# Designing a helical minibinder against a Saprospira thioredoxin domain

This site on a thioredoxin domain-containing protein from Saprospira posed a mixed chemical problem. Exposed aromatic rings lay among polar loops and acidic side chains, so a binder had to cover nonpolar surface without leaving buried polar groups unpaired.

Target sequence: MDKFLYFTQPQCGVCHALLPKLSEFVAEHYPKMELEVIDCMTEPERAAQHNAFSVPLLLVFFEGKEFYRFFGAFSLGELAAQMQRPYQLRFED

Starting binder, 93 residues: PSAEEAERLLEELFEFTARELGDHFLPLIYLAIKRIMRKLSPEGRRAIVRRVVRDMIEVFRQALEQYRRQGREEEVRILERVIRRAEEVRARL

Predicted structure:
Amino acid sequence: MDKFLYFTQPQCGVCHALLPKLSEFVAEHYPKMELEVIDCMTEPERAAQHNAFSVPLLLVFFEGKEFYRFFGAFSLGELAAQMQRPYQLRFED
Amino acid sequence: PSAEEAERLLEELFEFTARELGDHFLPLIYLAIKRIMRKLSPEGRRAIVRRVVRDMIEVFRQALEQYRRQGREEEVRILERVIRRAEEVRARL
Repeated sequence: MDKFLYFTQPQCGVCHALLPKLSEFVAEHYPKMELEVIDCMTEPERAAQHNAFSVPLLLVFFEGKEFYRFFGAFSLGELAAQMQRPYQLRFED
Repeated sequence: PSAEEAERLLEELFEFTARELGDHFLPLIYLAIKRIMRKLSPEGRRAIVRRVVRDMIEVFRQALEQYRRQGREEEVRILERVIRRAEEVRARL
């Protein structure tokens, strides 16, 4: 499974401000990967499963394995830099 | 330490972390962990506590490295305090 997991909670204003930017960025640059939003208030067990101790948190999975974690109001530029090679290798010839 | 003492140390660490991280900390993750622990022997509960503290330190060190690269000095100072407290708890386990 190749996906992004984005952890949030209702009282996290930074999480809500970042999400629309992240969602647009992922759709534009990583069309072969899906973004799943996890509300930790309704799904605390998933937060525990992924050691998601703080929000916002973005996890990147390739082939069911976690490759990267990005914490807080992380830079989309830093995300792009990390994703460039793995995304090419996974989805582009 | 006993299972009960280990659980108390974890709870105190989570309360400390909640005060430091505010709206970015996930308090319900602790309730999910307690639900798991209720079904375990005293040795199993101690093992889970040690694993959670270890994983928390590892994950927050990754966050610390990211925030240092970004020049996020306030977040760095906060995480240094959280990590230091978690290391103190780990030493007592």

All structures and outcomes described here came from computational prediction, and none was measured in an experiment.

At the start, all three binder helices met around target F53. Helix 3 also covered target F71, while the loop before helix 2 lay against target Q9 and V55.

## Helix 3 and the loop before helix 2

The first variant, Y to F at position 67 in helix 3, was predicted to be harmless but no better. The ring still lay against target F71 and also touched G72, suggesting that the hydroxyl was dispensable in this design. Tyrosine was kept.

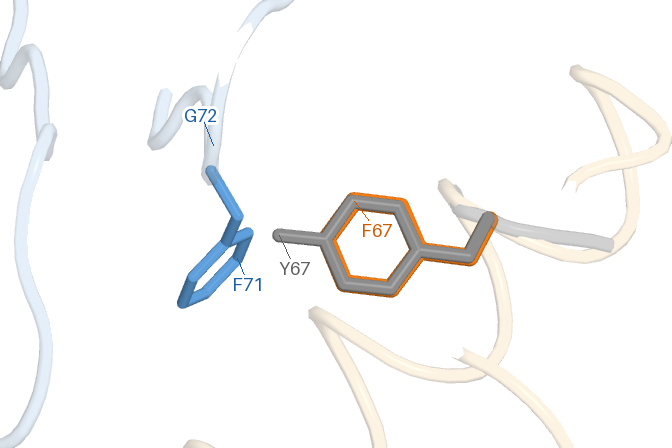
Y to F at position 67, with the old side chain gray, the new one orange, and target F71 and G72 blue. Dashes in these pictures mark polar contacts in a single prediction; the description keeps to bonds found in a majority of the models.

Together, H to F at loop position 24, A to V at position 63 and Q to N at position 66 were computed to be highly unfavorable. Binder H24 had hydrogen-bonded to target V55, while A63 and Q66 in helix 3 had contacted target F71. The variant could not be placed reliably on the target, and no single change could be blamed.

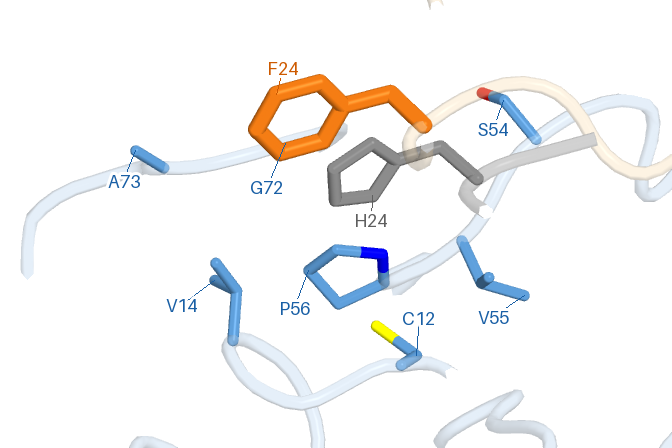
H to F at position 24, with target residues including V14, V55 and P56.

With H to Y at position 24, predicted affinity stayed about level, and histidine remained. Tyrosine kept the backbone pairing with target V55 and the contact with V14. It lost the side-chain hydrogen bond but reached target P56, perhaps an even trade.

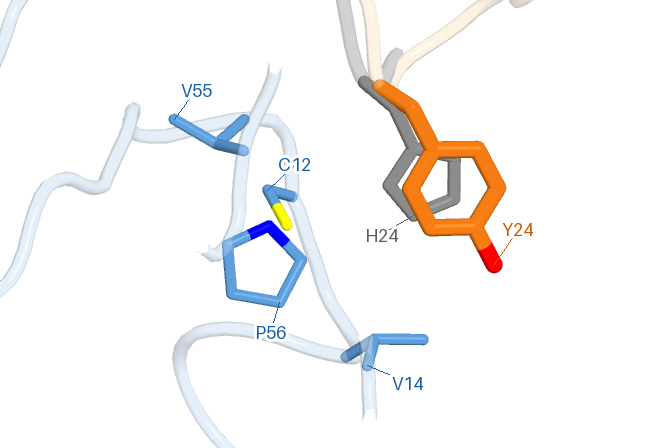
H to Y at position 24, with target C12, V14, V55 and P56.

## Helices 2 and 3

Changing M to A at position 37 in helix 2 increased predicted affinity and gave the best design so far. Neither residue had a lasting contact with the target. Elsewhere, binder I29 gained target A52 and binder F14 lost target F53. The smaller side chain may have let the helices settle differently, but the contacts did not explain the gain.

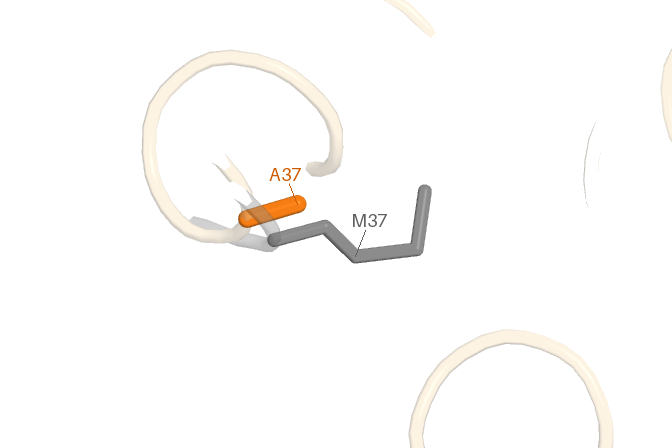
M to A at position 37, with no target residue near enough to draw.

On that background, D to F at position 55 in helix 3 was expected to hurt. Both side chains touched target N51 and F53, but only aspartate hydrogen-bonded to N51. The ring found no new partner, and a polar group probably suited the neighboring amide better.

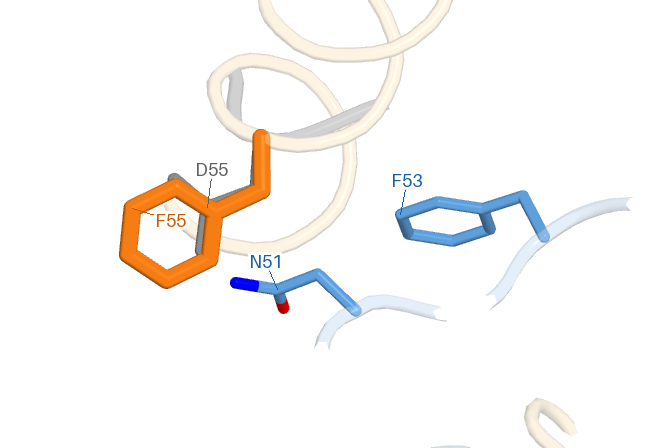
D to F at position 55, with target N51 and F53.

A to F at position 63 sharply decreased predicted affinity. Alanine had sat directly against target F71, and the variant yielded no trustworthy binding geometry. A rigid ring may have been hard to fit where helix 3 came so close to the target.

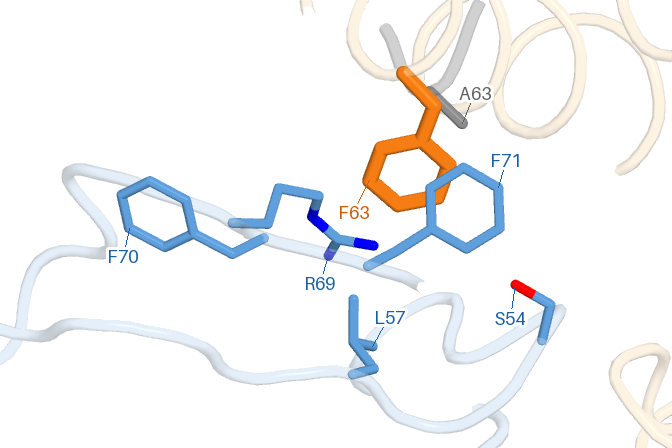
A to F at position 63, with target residues including S54, F70 and F71.

## Along the target backbone at V55 and F71

The variant with D to Q at loop position 23 was predicted to bind much more tightly and became the best design so far. Aspartate had touched target Q11 and bonded to Q9 through its backbone. Glutamine instead lay against target S54 and hydrogen-bonded to the V55 backbone.

The loop rearranged around it: binder H24 released target V14 and V55, and the backbones of binder G22 and H24 bonded to target Q9. A longer, neutral side chain able to donate a hydrogen bond plausibly supported this arrangement.

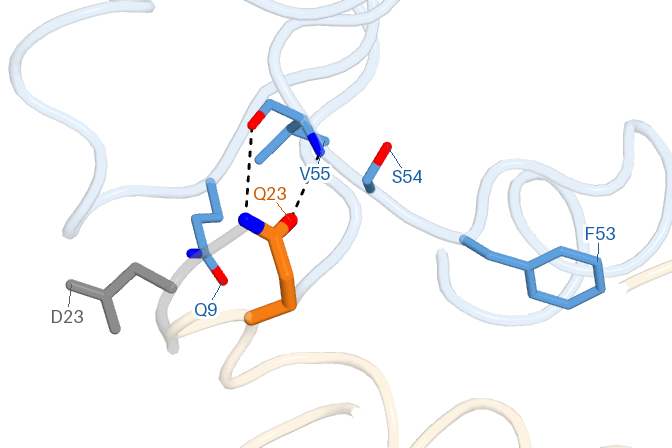
D to Q at position 23, with the old binder laid onto the new pose beside target Q9, F53, S54 and V55.

Combining Q to V at position 23, V to N at position 59 and Y to K at position 67 was predicted to be harmful. Valine still touched target S54 but could not bond to V55. In helix 3, asparagine gained a hydrogen bond to target R69 but put a polar group against F53 and F71. Lysine bonded to the target F71 backbone, giving up tyrosine's packing there and its bond to G72. Any of these could have contributed.

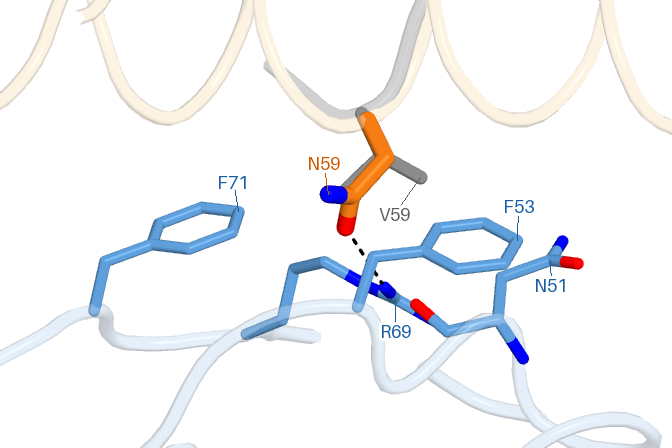
V to N at position 59, with target N51, F53, R69 and F71.

Predicted affinity fell steeply with Q to M at position 66. Methionine contacted target F70 and F71 but lacked glutamine's hydrogen bond to the F71 backbone. Binder Q23 also lost its hold on target S54 and V55. Added nonpolar contact apparently could not replace a bond that may have positioned helix 3.

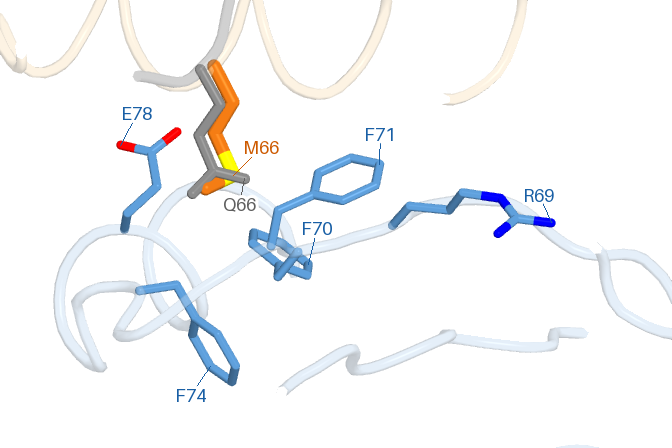
Q to M at position 66, with target residues including F70, F71 and F74.

R to K at position 72, in the loop after helix 3, was computed to be neutral and was not retained. Both positively charged side chains only grazed target A73.

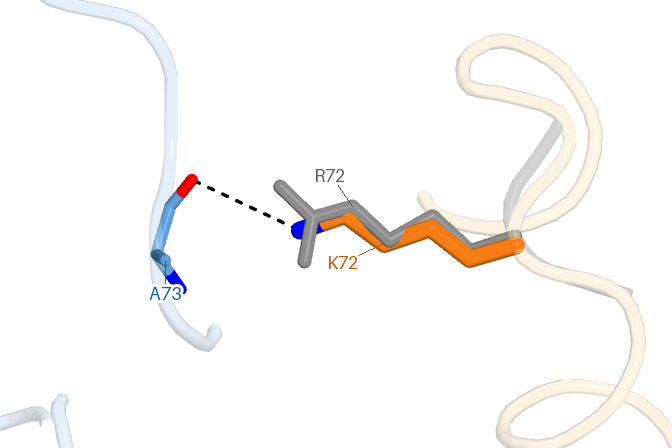
R to K at position 72, with target A73.

The variant carrying Q to E at position 23 was predicted to bind far more weakly. Glutamate lost target S54 and V55 and bonded to Q9 through its backbone, as aspartate had, while binder H24 returned to target V55. Since glutamate matches glutamine in length, the neutral amide seemed to matter more than reach alone.

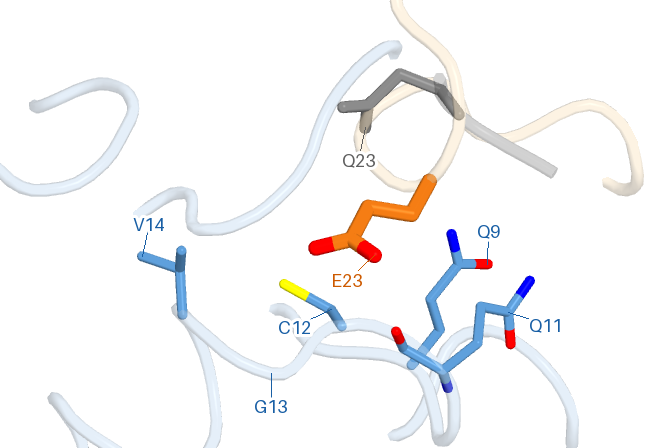
Q to E at position 23, with the old binder laid onto the new pose near target Q9, Q11 and V14.

## The helices around target F53

Making F to W at position 25, L to F at position 26 and Q to E at position 62 at once was expected to hurt badly. In the best design so far, F25 of helix 2 occupied the patch first held by L26, including target Q9, C40, S54 and V55. Binder L26 touched target F53, and binder Q62 touched target F71. No dependable model of the complex emerged, so crowding by larger rings could not be separated from the new charge.

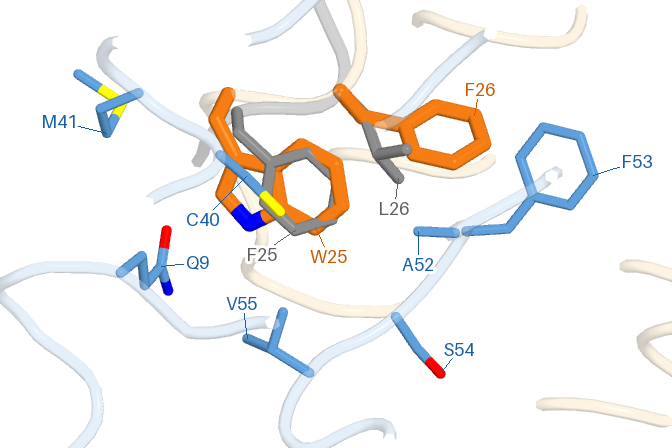
F to W at position 25 and L to F at position 26, with target residues including Q9, C40, F53 and V55.

F to Y at position 14 in helix 1 was computed to be strongly unfavorable. Phenylalanine had rested on target F53, which tyrosine scarcely reached. The binder shifted and its Q23 lost target S54 and V55, suggesting that a hydroxyl fitted poorly in this nonpolar cluster.

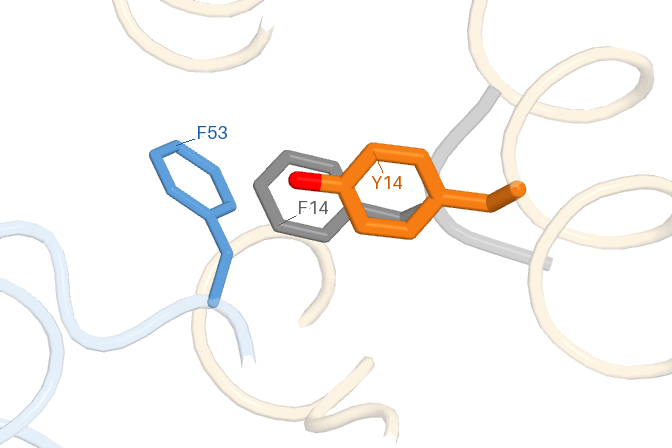
F to Y at position 14, with target F53.

A large decrease in predicted affinity followed R to E at position 38 in helix 2. Neither residue touched the target consistently, yet binder Q23 again surrendered target V55 to binder H24. Reversing the charge may have disturbed the binder's own helices or repelled the acidic target, but the cause remained unclear.

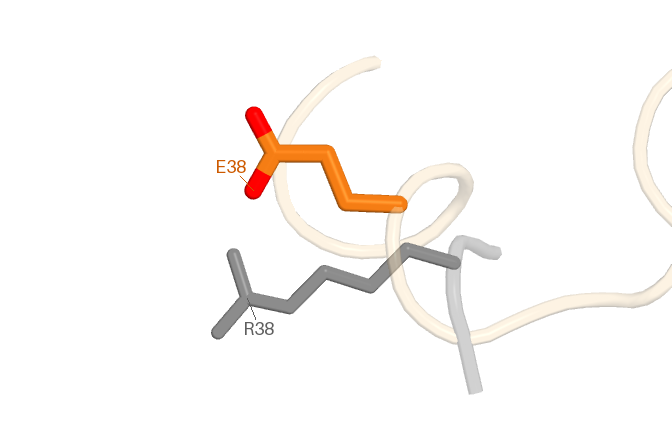
R to E at position 38, with no target residue within drawing range.

## Helix 3 and the loops at the rim

A to W at position 63 was predicted to be harmful. Tryptophan kept target F71 and reached S54, but binder Y67 lost its packing on target F71, and the salt bridge from binder R35 to target E45 disappeared. Bulk probably displaced neighboring contacts, although size alone could not explain why phenylalanine had fared worse.

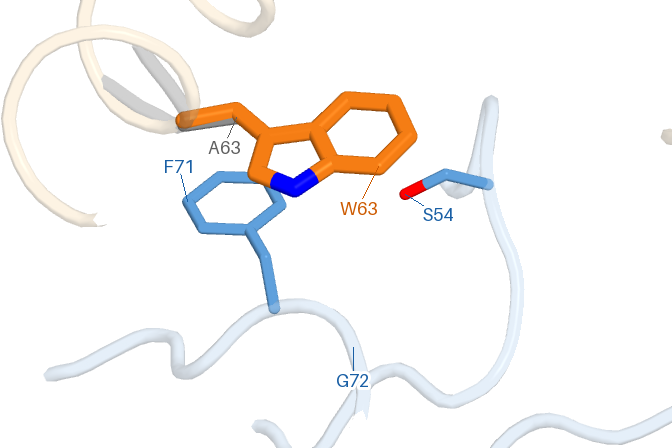
A to W at position 63, with target S54, F71 and G72.

The combination of H to N at position 24, D to Q at position 55 and Q to M at position 62 was predicted to be helpful and was carried forward. Asparagine only brushed target Q9, Q11 and M41, where histidine had held Q9 and Q11. Glutamine kept a polar side chain against target N51. Methionine kept target F71 and added R69, plausibly a good use of a flexible nonpolar chain. Binder L21 and Q23 gained packing on target S54 and V55, respectively. No variant isolated which change helped.

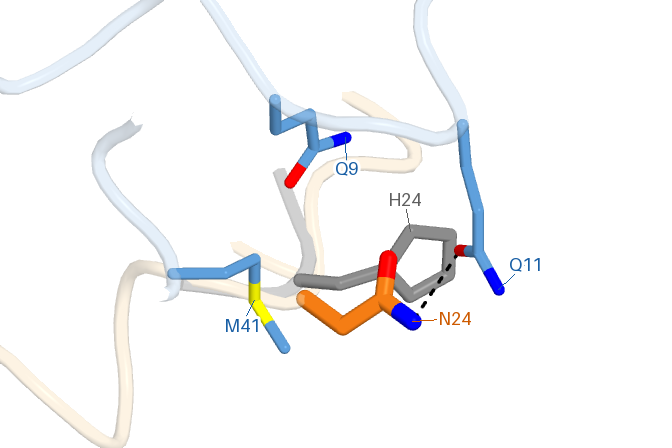
H to N at position 24, with target Q9, Q11 and M41.

On this new background, R to K at position 72 left predicted affinity essentially unchanged. Contact with target A73 was again marginal for both residues, and arginine stayed.

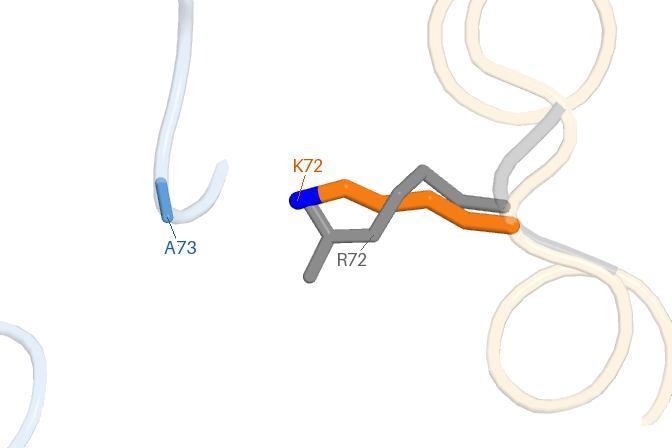
R to K at position 72, beside target A73.

## What the target wanted from a binder

The best design overall carried M to A at position 37, D to Q at position 23, H to N at position 24, D to Q at position 55 and Q to M at position 62. It was predicted to bind much more tightly than the starting design, with a confidently modelled interface.

Final sequence: PSAEEAERLLEELFEFTARELGQNFLPLIYLAIKRIARKLSPEGRRAIVRRVVRQMIEVFRMALEQYRRQGREEEVRILERVIRRAEEVRARL

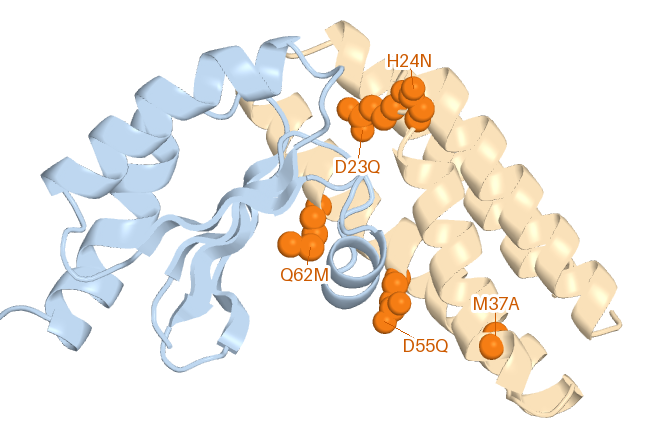
The whole final complex, with the target pale blue, the binder pale orange and side chains that differ from the start as orange spheres.

The predictions favored nonpolar cover for two target rings. Binder F14, L26, I29, M56, V59 and F60 surrounded target F53, while binder V59, M62, a small A63 and an aromatic Y67 covered target F71. They also favored neutral amides against the target backbone, with binder Q23 bonding to target V55 and binder Q66 to target F71.

Binder F25 filled the patch by target C40 and M41. Salt bridges joined binder R35 to target E45 and binder R69 to target E78, though neither arginine was varied. The models preferred a polar residue at binder position 55 and alanine over methionine at 37, and they tolerated some variation at 24, 67 and 72.

The predictions argued against an acid at binder position 23, a large ring at 63, methionine at 66, tyrosine at 14 and charge reversal at 38. The last three each dislodged binder Q23 in the models, so that loop deserved checking even after changes made elsewhere.